# Shaping a nanobody against a yeast BolA protein

A phenylalanine flanked by two asparagines marks the site where this nanobody meets its target, the BolA protein of Saccharomycetaceae. It lies in a loop just past the end of a helix, with hydrophobic and acidic side chains nearby.

Target sequence: MRQPLIRNIIRMMSDSVPANKSIEGPIAKAISSKINGNFNELTKFEIYNDSYKHAGHHGMSESDNVTESHFRIELVTDEFKGIPLPKRHRIIFDLLSNEMDKIHALQIKARSQDEEARILAKSK

Starting nanobody sequence: EVQLVESGGGVVQPGGSLRLSCVASRIIFGIGGMAWYRQTPGNQRDWLATIGILNTTKYADSVKGRFTVSRDNAKNTVYLQMNSLRPEDTALYYCRDNNSGYWGQGTLVTVSS

Computed backbone of the complex, before any changes:
Amino acid sequence: MRQPLIRNIIRMMSDSVPANKSIEGPIAKAISSKINGNFNELTKFEIYNDSYKHAGHHGMSESDNVTESHFRIELVTDEFKGIPLPKRHRIIFDLLSNEMDKIHALQIKARSQDEEARILAKSK
Amino acid sequence: EVQLVESGGGVVQPGGSLRLSCVASRIIFGIGGMAWYRQTPGNQRDWLATIGILNTTKYADSVKGRFTVSRDNAKNTVYLQMNSLRPEDTALYYCRDNNSGYWGQGTLVTVSS
Repeated sequence: MRQPLIRNIIRMMSDSVPANKSIEGPIAKAISSKINGNFNELTKFEIYNDSYKHAGHHGMSESDNVTESHFRIELVTDEFKGIPLPKRHRIIFDLLSNEMDKIHALQIKARSQDEEARILAKSK
Repeated sequence: EVQLVESGGGVVQPGGSLRLSCVASRIIFGIGGMAWYRQTPGNQRDWLATIGILNTTKYADSVKGRFTVSRDNAKNTVYLQMNSLRPEDTALYYCRDNNSGYWGQGTLVTVSS
């Protein structure tokens, strides 16, 4: 039984997010803690739990981790200036190696502020 | 398990300088983000400085311009250079590995005449 029955009454004042979309789980919190603790000049950090898009997928059905299996993260920091994209990805994957062992997929967008501004200008 | 050992604390006069060291006794895959904190009795630990995974630095306003964080990855060591010390800088100083969340046991700095 999920303790949420009493907590759901209290949460009538706020929206609740399903576990397979929530960023309040232990893996999402570990990812967020590591990113925020290791980059000083983040102007953007977003994390999305995309596990709900894979609910019922055969490759996931046996794992204890059906709710925190797929993530996307977006980082914007000028600390990435002059660092090629493959190296940015390697830095992040190495930092999150324990979390990578527990999930099926991580998508990374890692940009400098100038790069982010250019992309936003194109997408309007 | 990461083990962190701070050193370099001691007694110094106001206006003096000290350099603290924090040695990681276990290999951290490249030293990630490392931070310095201090604590006085009865209070929470106050953040002072962070050196990020890409060597950028950030400081609390109370120490900006007086303290400098740096590191030597070859020695698995992070430093806190403390200049223009004041009596209110008297505290137990800790380093923290922001990747693991592990703390050292601290080194005492006393600033007094």

Every complex described here is a computed model, so the structures and binding outcomes are predictions rather than measurements. Each step alters the current lead, the best design so far. Residues are numbered sequentially along each chain, without an antibody numbering scheme.

## 1. I53V

Binder I53, in CDR2, rests against target N38 and F39 and shares a backbone-to-backbone hydrogen bond with N38. The predicted outcome of I53V is a gain in binding, and it becomes the current lead.

Valine keeps those contacts and adds target I91 and L95, while binder L54 reaches I91 and binder N99 hydrogen-bonds to N38. The shorter side chain probably lets the loop settle closer to this hydrophobic patch.

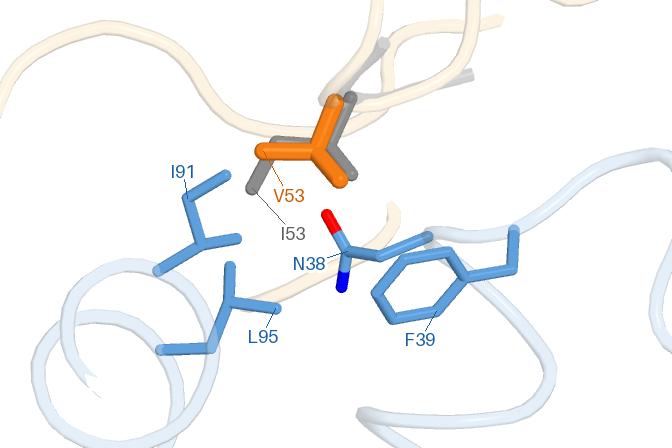
I53V beside target N38, F39, I91 and L95, with the old side chain gray, the new one orange and target residues blue. Each close-up shows one of several predicted models, with close polar atoms joined by dashes; some don't hold up in repeat predictions, and the text doesn't count them.

## 2. T50V

In CDR2, binder T50 hydrogen-bonds through its backbone to target N40. The modelled effect of T50V on binding is a large reduction, so threonine stays.

Valine only grazes N40, and binder L54 loses target I83. Because valine nearly matches threonine in shape, the missing hydroxyl is a plausible cause.

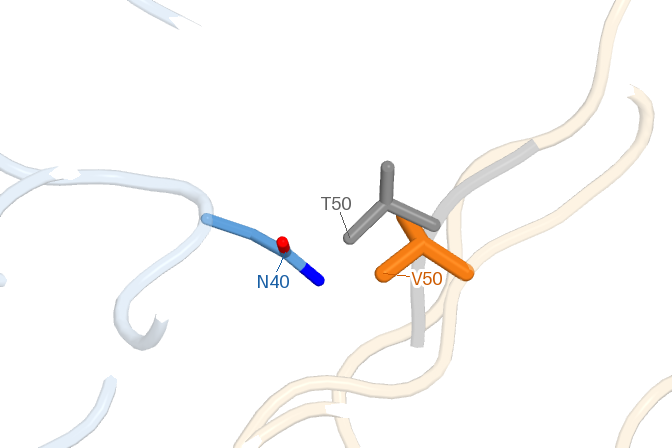
T50V beside target N40.

## 3. V53N and K58A

Both changes fall in CDR2, where binder V53 contacts target N38, F39, I91 and L95, and binder K58 leans on target N40. Variant V53N/K58A is predicted to be strongly affinity-lowering and is dropped.

The model finds no reliable placement for it. Polar asparagine may suit the hydrophobic patch poorly, although losing the lysine could also matter.

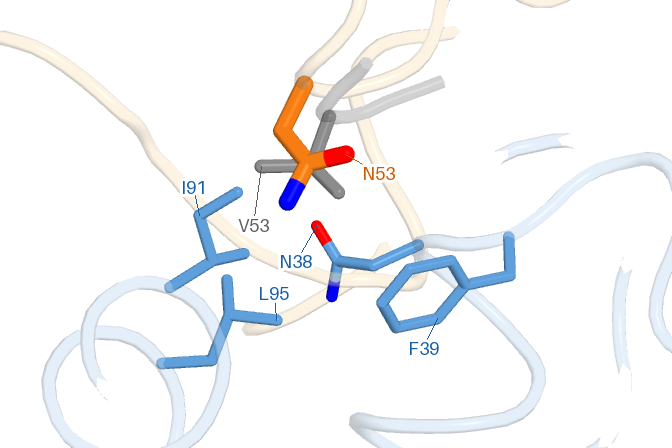
V53N laid onto the earlier design's pose, with target N38, F39, I91 and L95.

## 4. F29S

Binder F29, in CDR1, lies against target D94 and S97. The computed outcome of F29S is no real change in binding, and the current lead stands.

Serine just brushes D94, and binder K58 loses target N40. The ring's contacts appear to contribute little in this design.

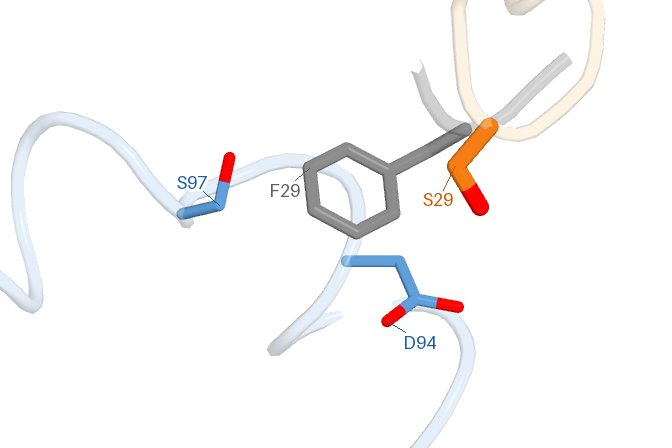
F29S with target D94 and S97.

## 5. G33H and N99Y

Binder G33 in CDR1 hydrogen-bonds through its backbone to target N38, while binder N99 in CDR3 bonds to N38 and touches target K34. The expected effect of G33H with N99Y is a large reduction in binding, and neither is kept.

No dependable pose emerges. The added rings may crowd N38, but their effects cannot be separated.

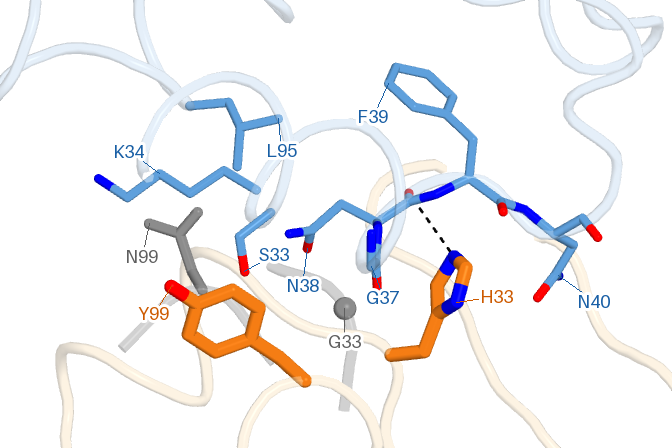
G33H and N99Y among target residues including K34, G37, N38 and L95.

## 6. F29Y and T56S

Binder F29 touches target D94 and S97. Binder T56, in CDR2, hydrogen-bonds to target N40 and E79 and rests against E41 and E79. Variant F29Y/T56S is predicted to be affinity-enhancing, and both changes enter the current lead.

Tyrosine keeps the ring's contacts, and serine preserves the hydrogen bonds while giving up E41. These contacts do not explain the gain, and neither change can be credited alone.

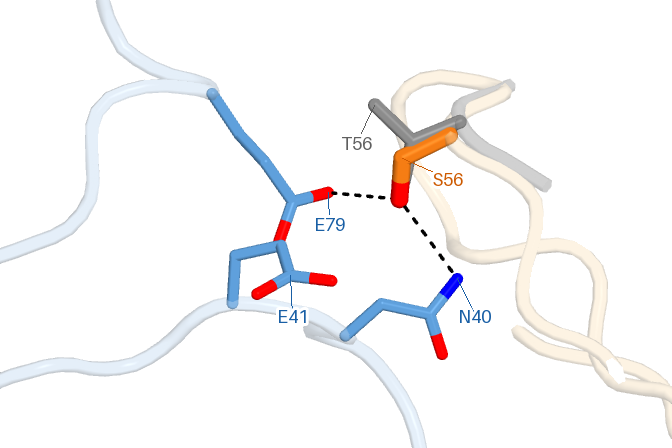
T56S with target N40, E41 and E79.

## 7. G33S

Binder G33 has no side chain and meets target N38 through a backbone hydrogen bond. The predicted outcome of G33S is a loss of binding, so glycine remains.

Serine keeps that bond, presses against N38 and bonds to the backbone of target G37. However, binder N98 loses its hold on G37, and binder V53 loses target L95. The new contacts seem to displace more useful ones.

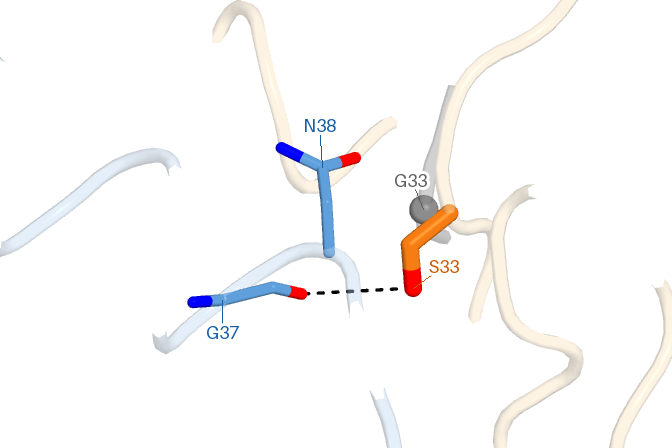
G33S beside target G37 and N38.

## 8. G33A

G33A adds only a methyl group to the binder glycine that bonds to target N38. Its computed effect on binding, judged against the current lead, is neutral, and it is not adopted.

Alanine retains the bond and adds packing against N38. Binder V53 loses its bond and packing there, and binder Y29 loses target D94, so gains and losses may cancel.

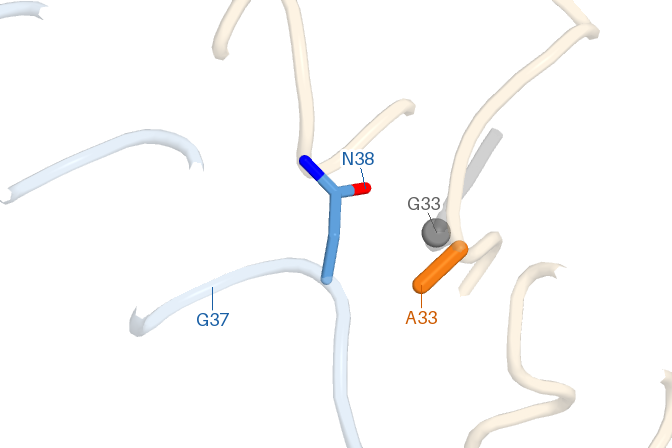
G33A beside target G37 and N38.

## 9. I28P

Binder I28, in CDR1, makes no lasting contact with the target. Variant I28P is modelled as affinity-enhancing and becomes the current lead.

Proline makes no lasting contact either, so any benefit is probably indirect. Its ring restricts the backbone and may hold CDR1 in a favorable shape.

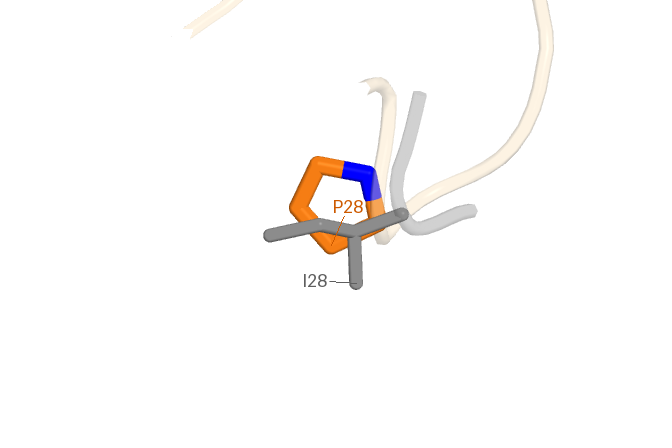
I28P, with no target residue near enough to draw.

## 10. Y29S and G52L

Binder Y29 now rests on target D94 and L95, while binder G52, in CDR2, skims target N38 and N40. The predicted outcome of Y29S with G52L is a large loss of binding, and the pair is discarded.

Serine makes only glancing contacts. Leucine lies against target N38, F39 and N40, but the backbone bonds from binder T50 to N40 and binder V53 to N38 disappear. Since serine was tolerated at position 29 earlier, crowding by leucine is the likelier cause, though this step does not isolate it.

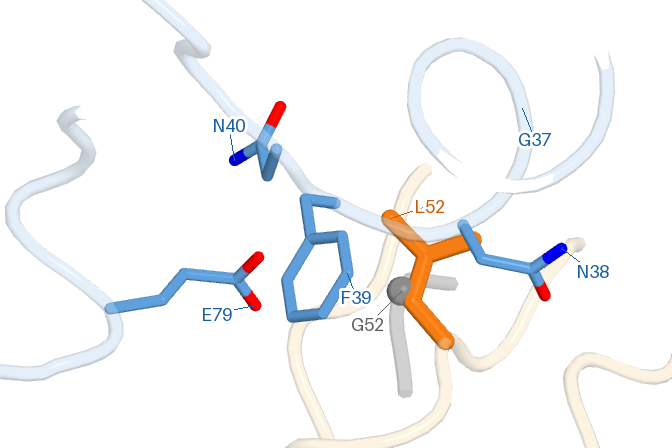
G52L with target G37, N38, F39, N40 and E79.

## 11. S100N

Binder S100, in CDR3, has no consistent partner on the target. The expected effect of S100N on binding is neutral, and serine stays.

Asparagine scarcely reaches target K34 and target N98, presumably too lightly to matter.

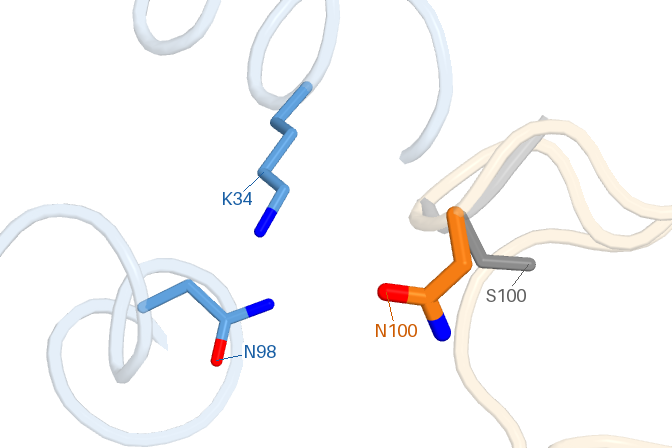
S100N near target K34 and target N98.

## 12. G33A in the presence of P28

Binder G33 still bonds to target N38, but CDR1 now carries proline at position 28. Here, variant G33A is predicted to be affinity-lowering and is set aside.

Alanine again keeps the bond and touches N38. Binder T50 loses its packing against target N40, while binder L54 gains target I83. A stiffer CDR1 may absorb the methyl less easily, a reminder that tolerance can depend on the surrounding sequence.

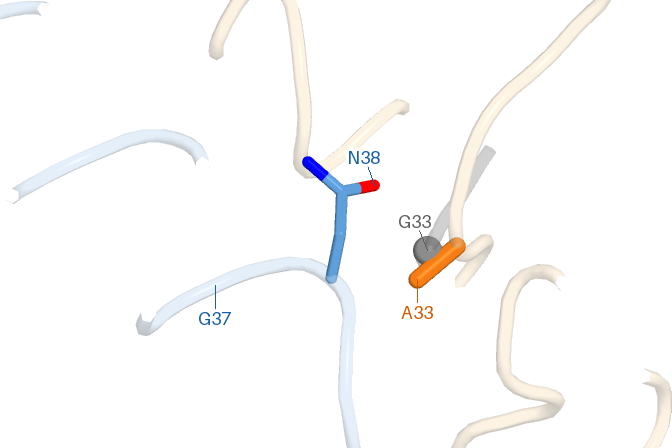
G33A with target G37 and N38.

## 13. G33Y and T50G

The backbones of binder G33 and T50 bond to target N38 and N40, respectively. The modelled outcome of G33Y with T50G is a loss of binding, leaving the current lead unchanged.

Tyrosine contacts and hydrogen-bonds to both asparagines, but glycine hardly meets N40, and binder V53 loses target N38 and F39. The ring may gain its contacts at the expense of CDR2, though removing threonine could contribute.

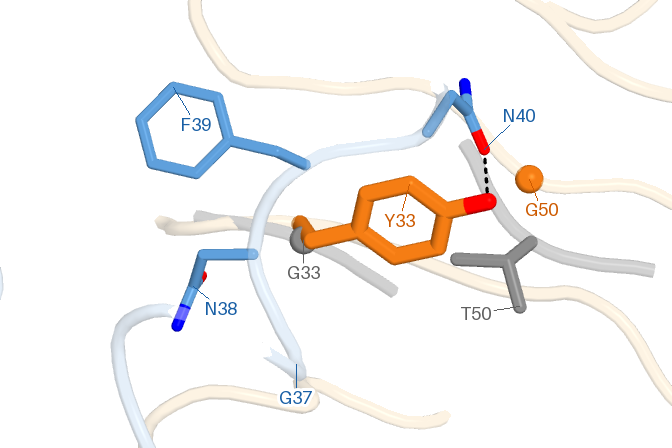
G33Y and T50G with target G37, N38, F39 and N40.

## 14. T50S and N98V

Binder T50 touches and bonds to target N40, and binder N98, in CDR3, does the same with the backbone of target G37. The predicted effect of T50S with N98V on binding is neutral, and neither is carried forward.

Both bonds vanish, although valine still touches G37. Binder S56 gains a bond to the N40 backbone and contact with target E41, which may compensate. Compared with T50V, this hints that a hydroxyl at position 50 matters more than that residue's backbone bond.

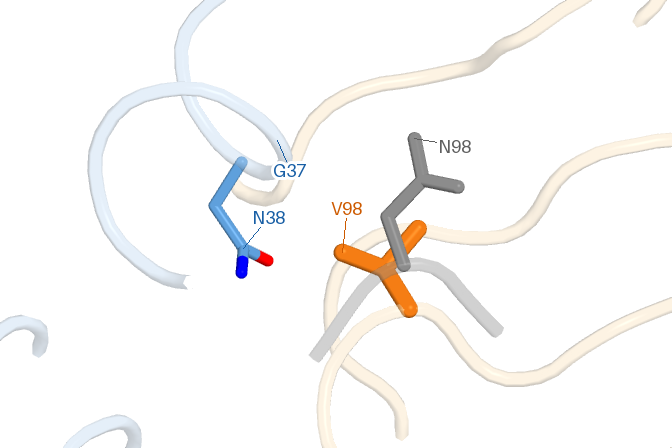
N98V beside target G37 and N38.

## 15. G52R

Binder G52 makes only faint contact with target N38 and N40. Variant G52R is computed to be strongly affinity-lowering, so glycine is retained.

The complex cannot be modelled with confidence. A long, charged side chain probably has no room where CDR2 runs close to the target, so faint contact need not mean free space.

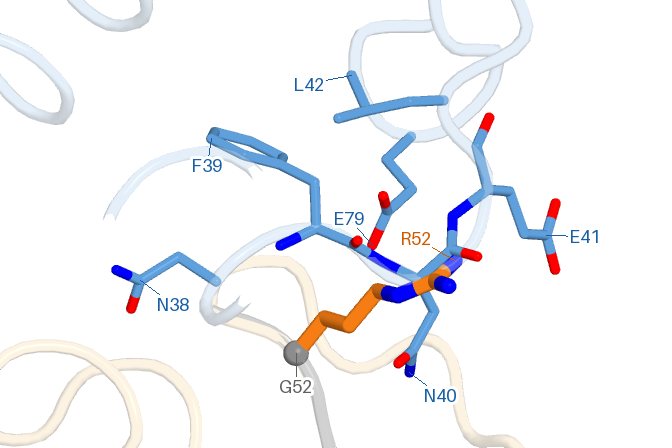
G52R laid onto the earlier design's pose, with target N38 through L42 and E79.

## 16. G52L and N99L

Binder G52 skims target N38 and N40. Binder N99 touches target K34 and L95 and hydrogen-bonds to N38 and the L95 backbone. The expected outcome of G52L with N99L is a large loss of binding, and both are dropped.

No trustworthy pose results. Bulk at position 52 is again a suspect, and leucine at 99 cannot form asparagine's side-chain hydrogen bonds.

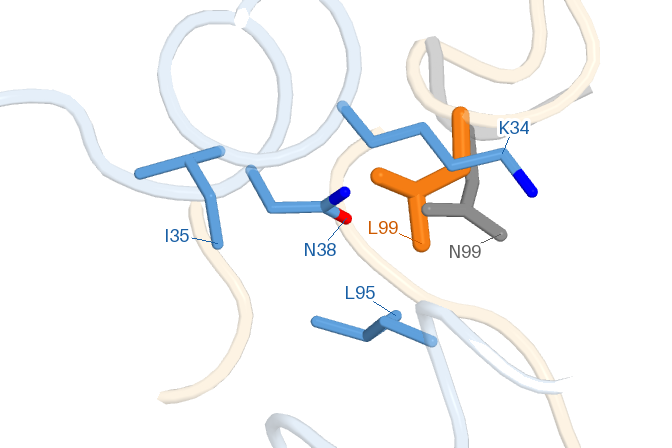
N99L laid onto the earlier design's pose, with target K34, I35, N38 and L95.

## 17. I31L

Binder I31, in CDR1, does not consistently touch the target. The predicted effect of I31L on binding is neutral, and the current lead stands.

Leucine is similarly uninvolved, as seems reasonable for a conservative swap outside the contact surface.

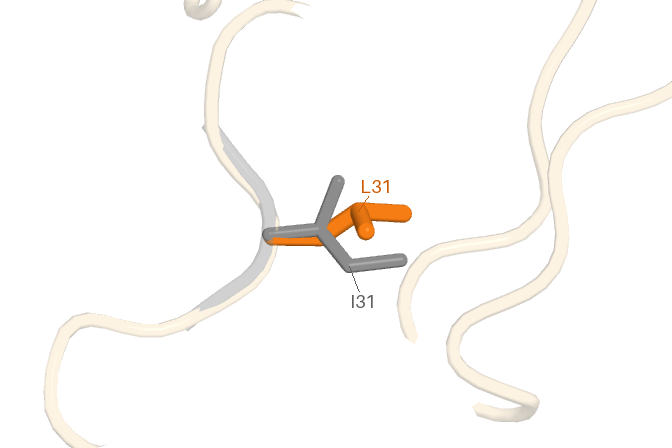
I31L, with no target residue near enough to draw.

## What this target wants from a binder

The best design is the one reached in step 9, carrying I28P, F29Y, I53V and T56S. It is predicted to bind far better than the starting nanobody, and its interface is modelled with confidence.

Final sequence: EVQLVESGGGVVQPGGSLRLSCVASRIPYGIGGMAWYRQTPGNQRDWLATIGVLNSTKYADSVKGRFTVSRDNAKNTVYLQMNSLRPEDTALYYCRDNNSGYWGQGTLVTVSS

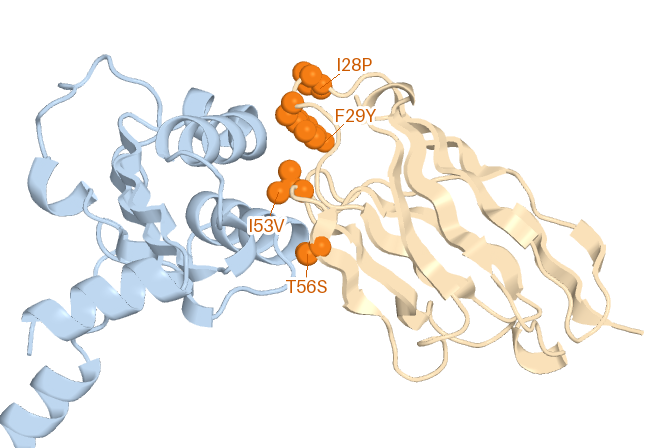
The whole final complex, with the target pale blue, the binder pale orange and side chains that differ from the start as orange spheres.

The predictions favor a close fit along target G37 to N40, with hydrogen bonds from the backbones of binder G33, T50, V53 and S56. Beside this polar stretch, they favor aliphatic side chains: binder V53 meets target F39, I91 and L95, and binder L54 meets target F80 and I91.

Small hydroxyl-bearing residues suit binder positions 50 and 56, near target N40 and E79. Binder N99 bridges target N38 and L95, although it is never changed alone. Proline is favored at binder position 28 despite lacking steady contact, while positions 29, 31, 98 and 100 appear more forgiving.

The models favor keeping glycine at binder positions 33 and 52, avoiding valine at 50 and, less certainly, avoiding a polar residue at 53. On this surface, a larger side chain can add contacts of its own and still lower predicted affinity, apparently by disturbing its neighbors.